# Tuning a minibinder against a bacterial DUF1643 protein

The binder covered a patch of loops and short helical stretches on a bacterial DUF1643 domain-containing protein, with an exposed proline, lysine and tyrosine in the middle and an arginine to one side.

Target sequence: MIVYHYLNVDIENIQERFTEDGKHRLYLKIPFLNRGNERALCIIGQNPSAANKSIADRTILYLEKFVYNNLPHYSKIIMLNLYSVVDTHKNKNEDAIREECEVLFNKIINDNNDFLIVYGVLTNQKPYYFLERAKELKIKLKDKSVYKIDIGCNYAPHPGNPKILYGNTNYNIVNYDFEDIN

Starting binder, 71 residues: MTRLEHLKKIFPGDSTFFTKIFLRFMKTEFPGEDPKKASEKSLRQKFAIFMKQAEEYGMEDDENYDDDDDD

In silico complex, binder last:
Amino acid sequence: MIVYHYLNVDIENIQERFTEDGKHRLYLKIPFLNRGNERALCIIGQNPSAANKSIADRTILYLEKFVYNNLPHYSKIIMLNLYSVVDTHKNKNEDAIREECEVLFNKIINDNNDFLIVYGVLTNQKPYYFLERAKELKIKLKDKSVYKIDIGCNYAPHPGNPKILYGNTNYNIVNYDFEDIN
Amino acid sequence: MTRLEHLKKIFPGDSTFFTKIFLRFMKTEFPGEDPKKASEKSLRQKFAIFMKQAEEYGMEDDENYDDDDDD
């Protein structure tokens, strides 16, 4: 089933960046209609889906709606991930991260101030060392505003959590201090 | 009998919270299917898919969940 971007997204001005061969997604920058261009919220998951400027997925659609409706001071979201390899290329003789992706990831972190973490419950699953990658992220974000969706848990929940995805609740964000990765 | 009551008879060992979220899962993922008319085998298969997702994303029970959509 095709999932379209939220109706209040400025689809014509979505910016995507994939590696030339399409196996890695570096970012997806998603501006909202009629919100100006003043403030971005960077959202960090585990791995990118195949979502692009034309087609979303359920996670991205949820986040677009969530931010637009509940956090109206943000004019756009920037989708990032702990690893850059697209889901369909995981475990197929493909690196978890390419160096060009990591360079751009670090540049975007340095250029932004507000982060919503959505990577869920972390486990190391060779060759994806999510816990170690999250420890690296904590260091990179030490002077930044870092948030999670507040569903009463110690980790930073992913929108795929059925409590979030199918829940009938208007959740807030709260500070995330990486409580679950020590 | 409500859809919730029907499902609780099929899945008596599962929490009311999980059953309520499962109903919303059914409504979203299988919108043409009425849980009260679906076979028990079909419901168990779909519930297994739902529980795998819940486990993957760490969903925990919430006895205080306020759900306005009971049916």
């Amino acid at each position: 089933m095709i999932v379209y971007h939220y109706l209040n997204v400025d689809i014509e001005n979505i910016q995507e960046r994939f590696t030339e061969d399409g196996k890695h997604r570096l970012y997806l920058k998603i501006p909202f209609l009629n919100r100006g261009n003043e403030r971005a919220l960077c959202i960090i998951g585990q791995n990118p889906s195949a979502a692009n400027k034309s087609i979303a997925d359920r996670t991205i659609l949820y986040l677009e709606k969530f931010v637009y409706n509940n956090l109206p001071h943000y004019s756009k979201i920037i989708m990032l991930n702990l690893y850059s390899v697209v889901d369909t290329h995981k475990n197929k003789n493909e690196d978890a991260i390419r160096e060009e992706c990591e360079v751009l990831f670090n540049k975007i972190i340095n250029d932004n101030n507000d982060f919503l973490i959505v990577y869920g419950v972390l486990t190391n699953q060779k060759p994806y060392y999510f816990l170690e990658r999250a420890k690296e992220l904590k260091i990179k974000l030490k002077d930044k505003s870092v948030y999670k969706i507040d569903i009463g848990c110690n980790y930073a929940p992913h929108p795929g959590n059925p409590k979030i995805l199918y829940g009938n609740t208007n959740y807030n964000i709260v500070n995330y201090d990486f409580e679950d990765i020590n | 009998m409500t859809r919730l009551e029907h499902l609780k008879k099929i899945f008596p060992g599962d929490s009311t919270f999980f059953t309520k979220i499962f109903l919303r899962f059914m409504k979203t993922e299988f919108p043409g299917e009425d849980p009260k008319k679906a076979s028990e085998k079909s419901l168990r298969q779909k519930f297994a898919i739902f529980m795998k997702q819940a486990e993957e994303y760490g969903m925990e029970d919430d006895e205080n969940y306020d759900d306005d959509d009971d049916d």

The binder met this patch with helices 2 and 3 and its C-terminal loop. All structures and effects described here were computed, and none was confirmed by experiment. Substitutions are always in the binder.

## Round 1: T28→I and Y65→F

T28 in helix 2 rested against target Y166, while Y65 in the loop hydrogen-bonded to the backbone of target N168. The pair was predicted to be tolerated, with no gain, and the start remained the running best. I28 still met Y166, and F65 only grazed target Y171, suggesting that neither hydroxyl was essential here.

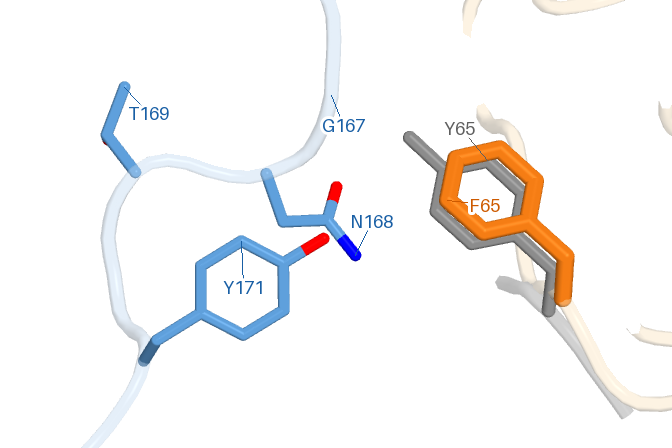
Y65→F near target N168 and Y171, with the old side chain gray, the new one orange and target residues blue. The close-ups each come from a single predicted structure, whose polar contacts are dashed; the text follows the consensus of the predictions, so the two can differ.

## Round 2: F17→M, F50→Y and M59→I

F17 in helix 2 lay against target K163, F50 in helix 3 against P162, and loop residue M59 against both and N161. The variant was a far poorer predicted binder. It could not be placed reliably, so no single change can be blamed, though all three reshaped the nonpolar cover over P162 and K163.

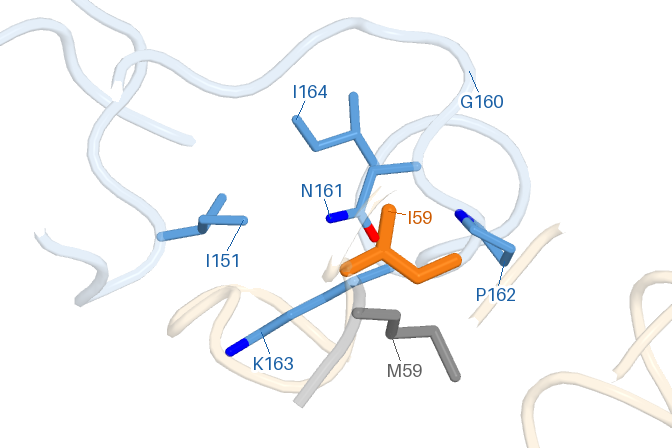
M59→I near target N161, P162 and K163, with the variant overlaid on the earlier pose.

## Round 3: R24→E, Y57→H and M59→F

R24 in helix 2 touched target Y166 and hydrogen-bonded to its backbone. Y57 in helix 3 covered target H158, G160 and N161, and M59 adjoined N161 through K163. Together the substitutions were predicted to be severely damaging. No dependable pose emerged; the charge reversal, the smaller ring or the stiffer side chain at 59 could each have contributed.

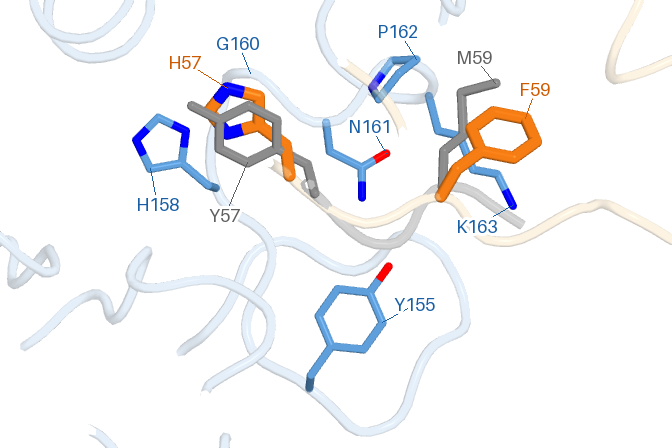
Y57→H and M59→F beside target H158, G160, N161 and P162.

## Round 4: F25→E, E29→A and D66→N

F25 and E29 in helix 2 both touched target Y166, and E29 also hydrogen-bonded to it and formed a salt bridge with target R58. Loop residue D66 had no steady partner. This design was much less likely to bind, by the model. Its placement was uncertain, plausibly because Y166 lost an aromatic neighbour while R58 lost its countercharge.

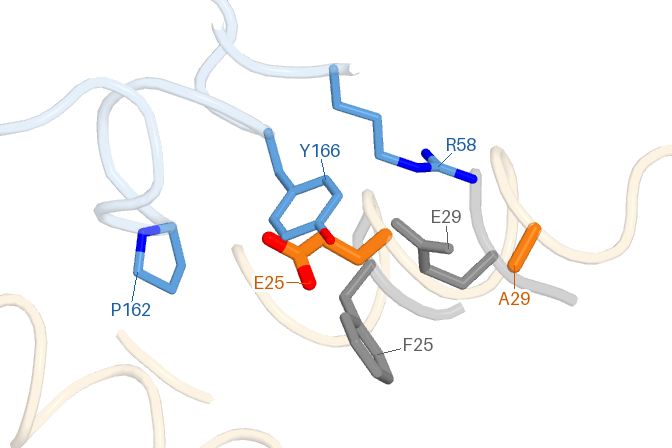
E29→A and F25→E near target R58 and Y166, superimposed on the earlier pose.

## Round 5: G58→N

Binder G58, just after helix 3, made a backbone hydrogen bond to target Y155. The asparagine version outperformed the start in silico and became the running best. N58 kept that bond and reached target V121, although binder R24 lost its bond to Y166. Asparagine adopts many of the turn conformations glycine favors, so it probably added contact without straining the loop.

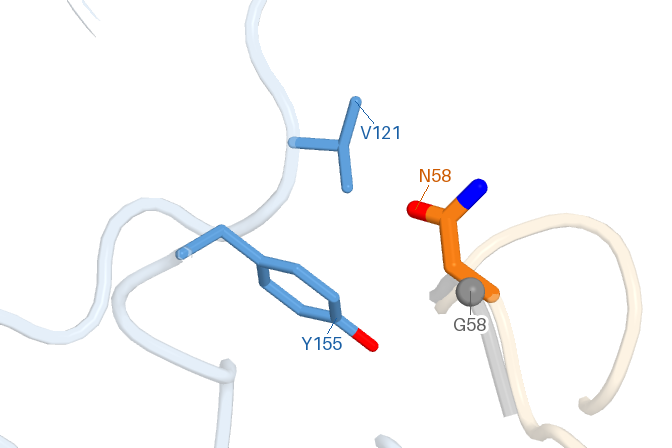
G58→N beside target V121 and Y155.

## Round 6: Y65→F

This time Y65, still bonded to the target N168 backbone, was changed alone. Predicted binding was about level, and the running best stood. F65 settled against target G167, while binder R24 regained its Y166 bond and left N168, so small gains and losses may have cancelled.

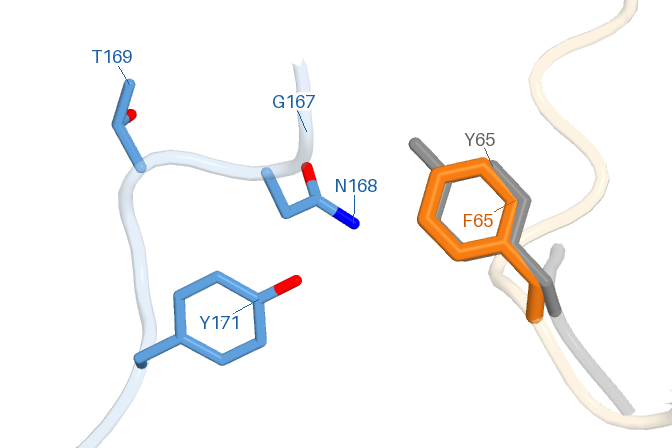
Y65→F near target G167 and N168.

## Round 7: F17→Y, M59→K and D67→S

F17 and M59 flanked target K163, and loop residue D67 just brushed target N168. The trio was predicted to bind far worse. With no trustworthy pose, the cause is a guess, but a lysine at 59 would bring positive charge close to K163 in place of a nonpolar contact.

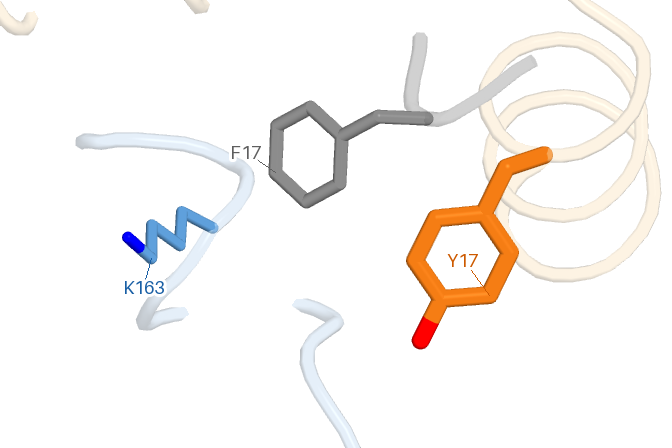
F17→Y beside target K163, with the variant placed on the earlier pose.

## Round 8: D67→K

The charge of D67, at the fringe of target N168, was reversed. The model found this tolerated but no better, so it was not kept. K67 had no lasting contact, binder T28 gained a backbone bond to target R58, and R24 left N168. This part of the acidic tail apparently contributed little at that stage.

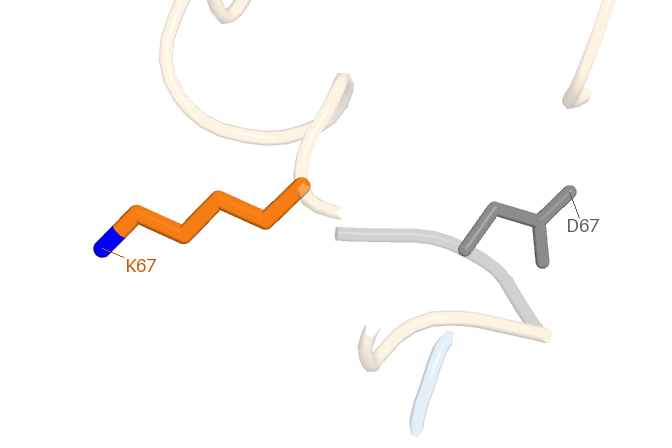
D67→K, with the old binder overlaid on the new pose and no target residue near enough to draw.

## Round 9: T28→S

T28, against target Y166, lost its methyl group. The variant was an equally good predicted binder, leaving the running best unchanged. S28 kept the Y166 contact and hydrogen-bonded to target R58 through both backbone and side chain. Exposed hydrogen bonds compete with water, which may be why these brought no benefit.

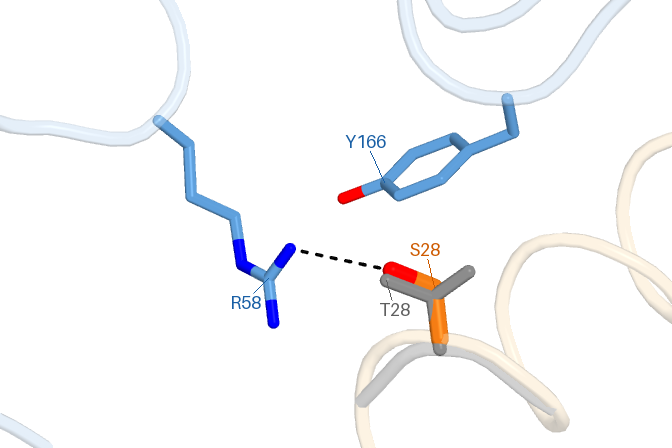
T28→S near target R58 and Y166.

## Round 10: E29→L and Y57→I

E29 bridged target R58 and Y166, and Y57 spanned target H158, G160 and N161. The double substitution underperformed badly in silico. No convincing complex was modelled, perhaps because it removed both a salt bridge and a broad, flat ring.

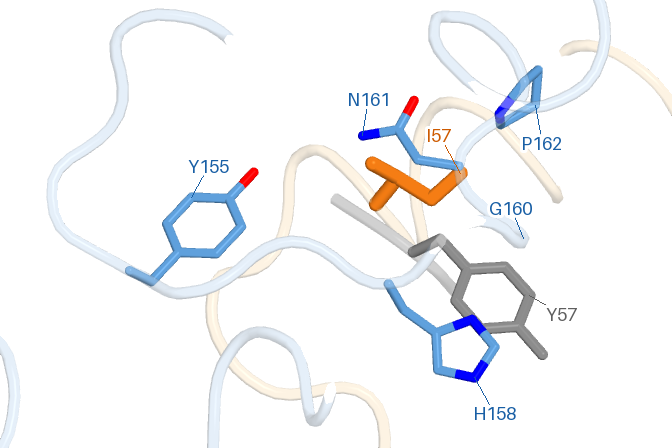
Y57→I near target H158, G160 and N161, laid over the earlier pose.

## Round 11: R24→K, G32→E and E56→K

R24 lay along target Y166, G167 and N168, whereas G32 in a loop and E56 in helix 3 had no steady target contact. The combination was predicted to be advantageous, and all three were carried forward. K24 touched only Y166, and the other two still had no partner. The contacts do not explain the gain.

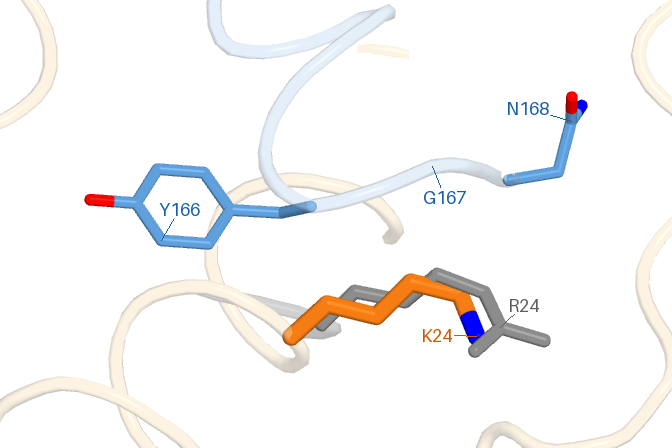
R24→K beside target Y166, G167 and N168.

## Round 12: D14→S and K24→S

Loop residue D14 made no regular contact with the target, and K24 leaned on target Y166. This design was a better predicted binder and took over as the running best. S14 stayed free, while S24 touched Y166 and hydrogen-bonded to its backbone. Binder Y65 gained bonds to the backbone and side chain of target N168, and M59 left N161. A short side chain at 24 may have let this edge settle, but neither substitution was tested alone.

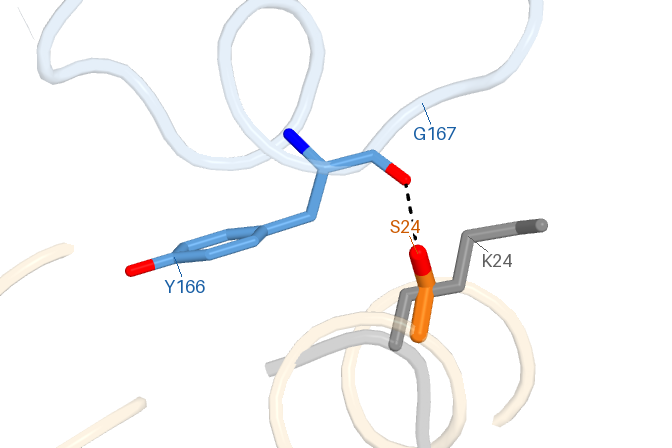
K24→S beside target Y166 and G167.

## Round 13: I21→V and Y57→K

I21 in helix 2 pressed on target P162, and Y57 covered H158, G160 and N161. Binding was predicted to be much worse. The model gave no reliable arrangement. Valine may have fallen short of the proline, and lysine would be a poor stand-in for a flat ring.

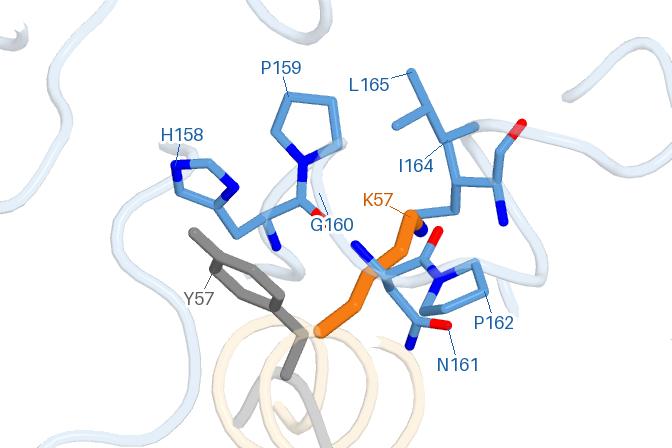
Y57→K near target H158, G160 and N161, superimposed on the earlier pose.

## Round 14: F50→M and N58→A

F50 sat on target P162, while N58 touched V121 and bonded to Y155 through its backbone. The result was a far poorer predicted binder. M50 still reached P162 and A58 kept the backbone bond, but the V121 contact vanished and binder Y65 loosened its hold on N168. Aromatic rings stack well on proline, and alanine suits unusual turns poorly, so either change could be responsible.

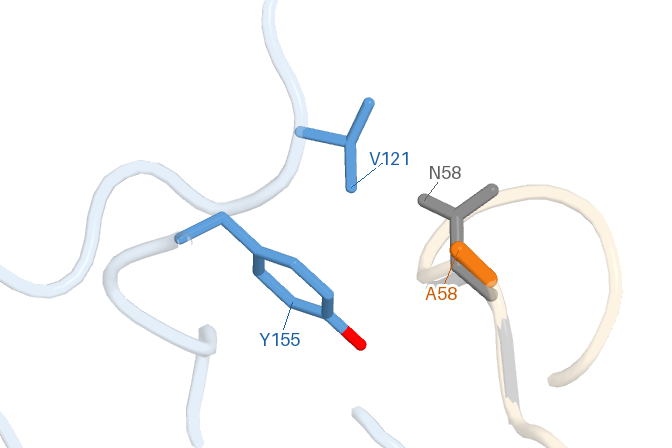
N58→A near target V121 and Y155.

## Round 15: S24→N, Y57→R and D67→M

S24 bonded to the target Y166 backbone, Y57 lay over H158, G160 and N161, and D67 by now hydrogen-bonded to N168. By the model, this variant was far less likely to bind. Its pose was unresolved, as with every replacement of Y57, although that residue was never changed alone.

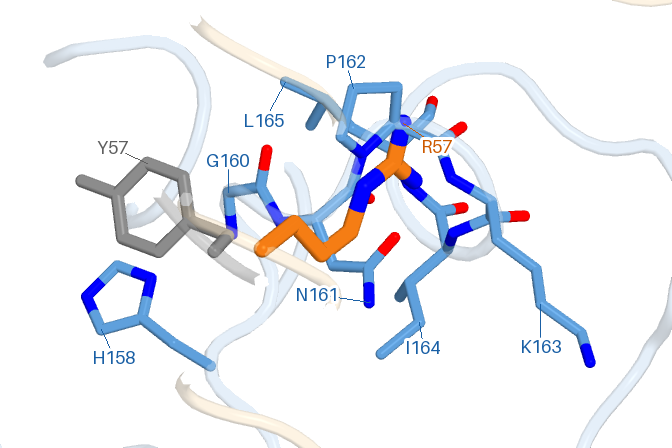
Y57→R near target H158, G160 and N161, overlaid on the earlier pose.

## Round 16: E29→L

E29, with its salt bridge to target R58 and hydrogen bond to Y166, was now replaced by itself. Leucine underperformed in silico. L29 touched both residues but could make neither polar bond; binder Y65 also lost some hold on N168, while M59 regained N161. The carboxylate therefore seems to matter beyond filling space. The drop was smaller than in round 10, hinting that Y57→I had added harm there.

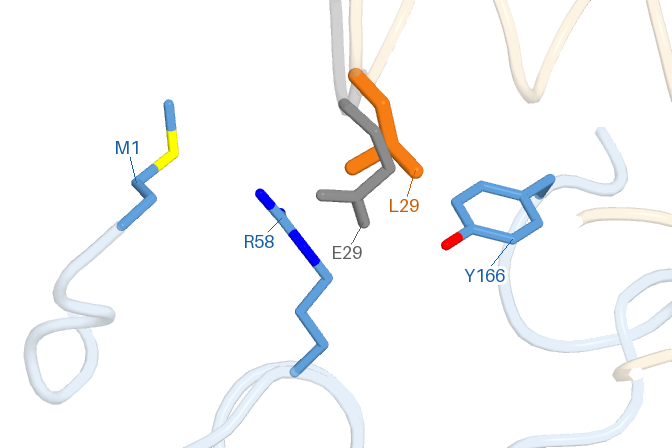
E29→L beside target R58 and Y166.

## Round 17: S24→Y and D62→W

S24 bonded to the target Y166 backbone, and loop residue D62 formed a salt bridge with target K163. The two aromatics were predicted to be highly damaging. No credible pose was found, possibly reflecting crowding or the loss of the lysine's partner.

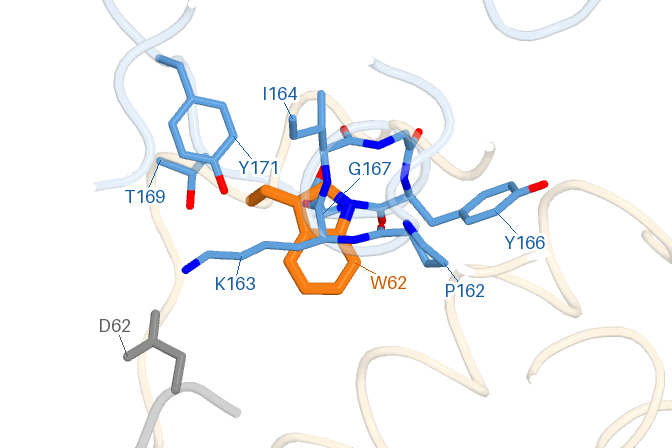
D62→W near target K163 and Y166, with the variant laid over the earlier pose.

## Round 18: S24→A and Y65→N

S24 and Y65 hydrogen-bonded to target Y166 and N168, respectively. The variant was predicted to bind worse. A24 touched Y166 without the bond and N65 had no steady contact, though M59 regained N161. Since phenylalanine had been tolerated at 65, losing the ring may have mattered, as may losing the serine hydroxyl.

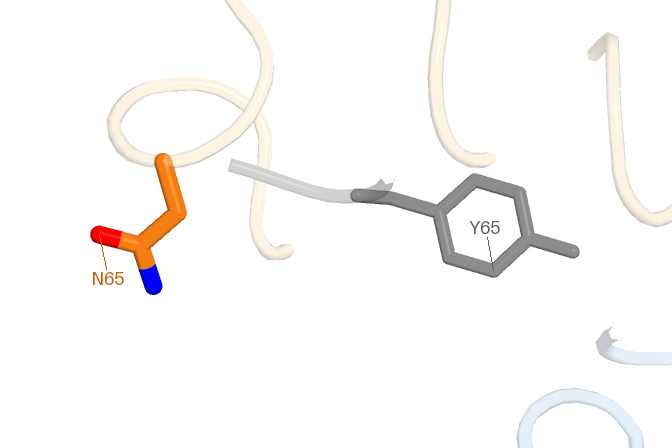
Y65→N, with the old binder placed on the new pose and no target residue close enough to show.

## What this target wants from a binder

The best design came from round 12 and differed from the start by D14→S, R24→S, G32→E, E56→K and G58→N. It was a far better predicted binder, with a confidently modelled interface.

Final sequence: MTRLEHLKKIFPGSSTFFTKIFLSFMKTEFPEEDPKKASEKSLRQKFAIFMKQAEKYNMEDDENYDDDDDD

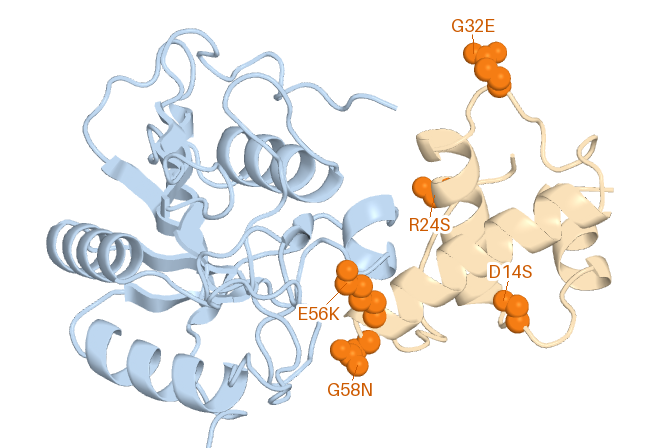
The final complex, with the target pale blue, the binder pale orange and side chains that differ from the start as orange spheres.

The predictions favor nonpolar cover over target P162 and K163, supplied by binder F17, I21, F50, A54 and M59, with Q53 bonding to the target G160 backbone. They also favor Y57 across target H158, G160 and N161, and F25 against Y166. Evidence for these positions is indirect, since they changed only in groups or not at all.

The clearest preferences, each from a single substitution, were asparagine over glycine at binder position 58, reaching target V121, and glutamate over leucine at 29, pairing with target R58 and Y166. The best design also had D62 opposite target K163, a small hydrogen-bonding serine at 24 and an aromatic ring at 65. Positions 28 and 67 appeared more forgiving.

The predictions argue against removing the acids that face target R58 and K163, replacing Y57, or reshaping the nonpolar cover around P162, even with seemingly conservative substitutions.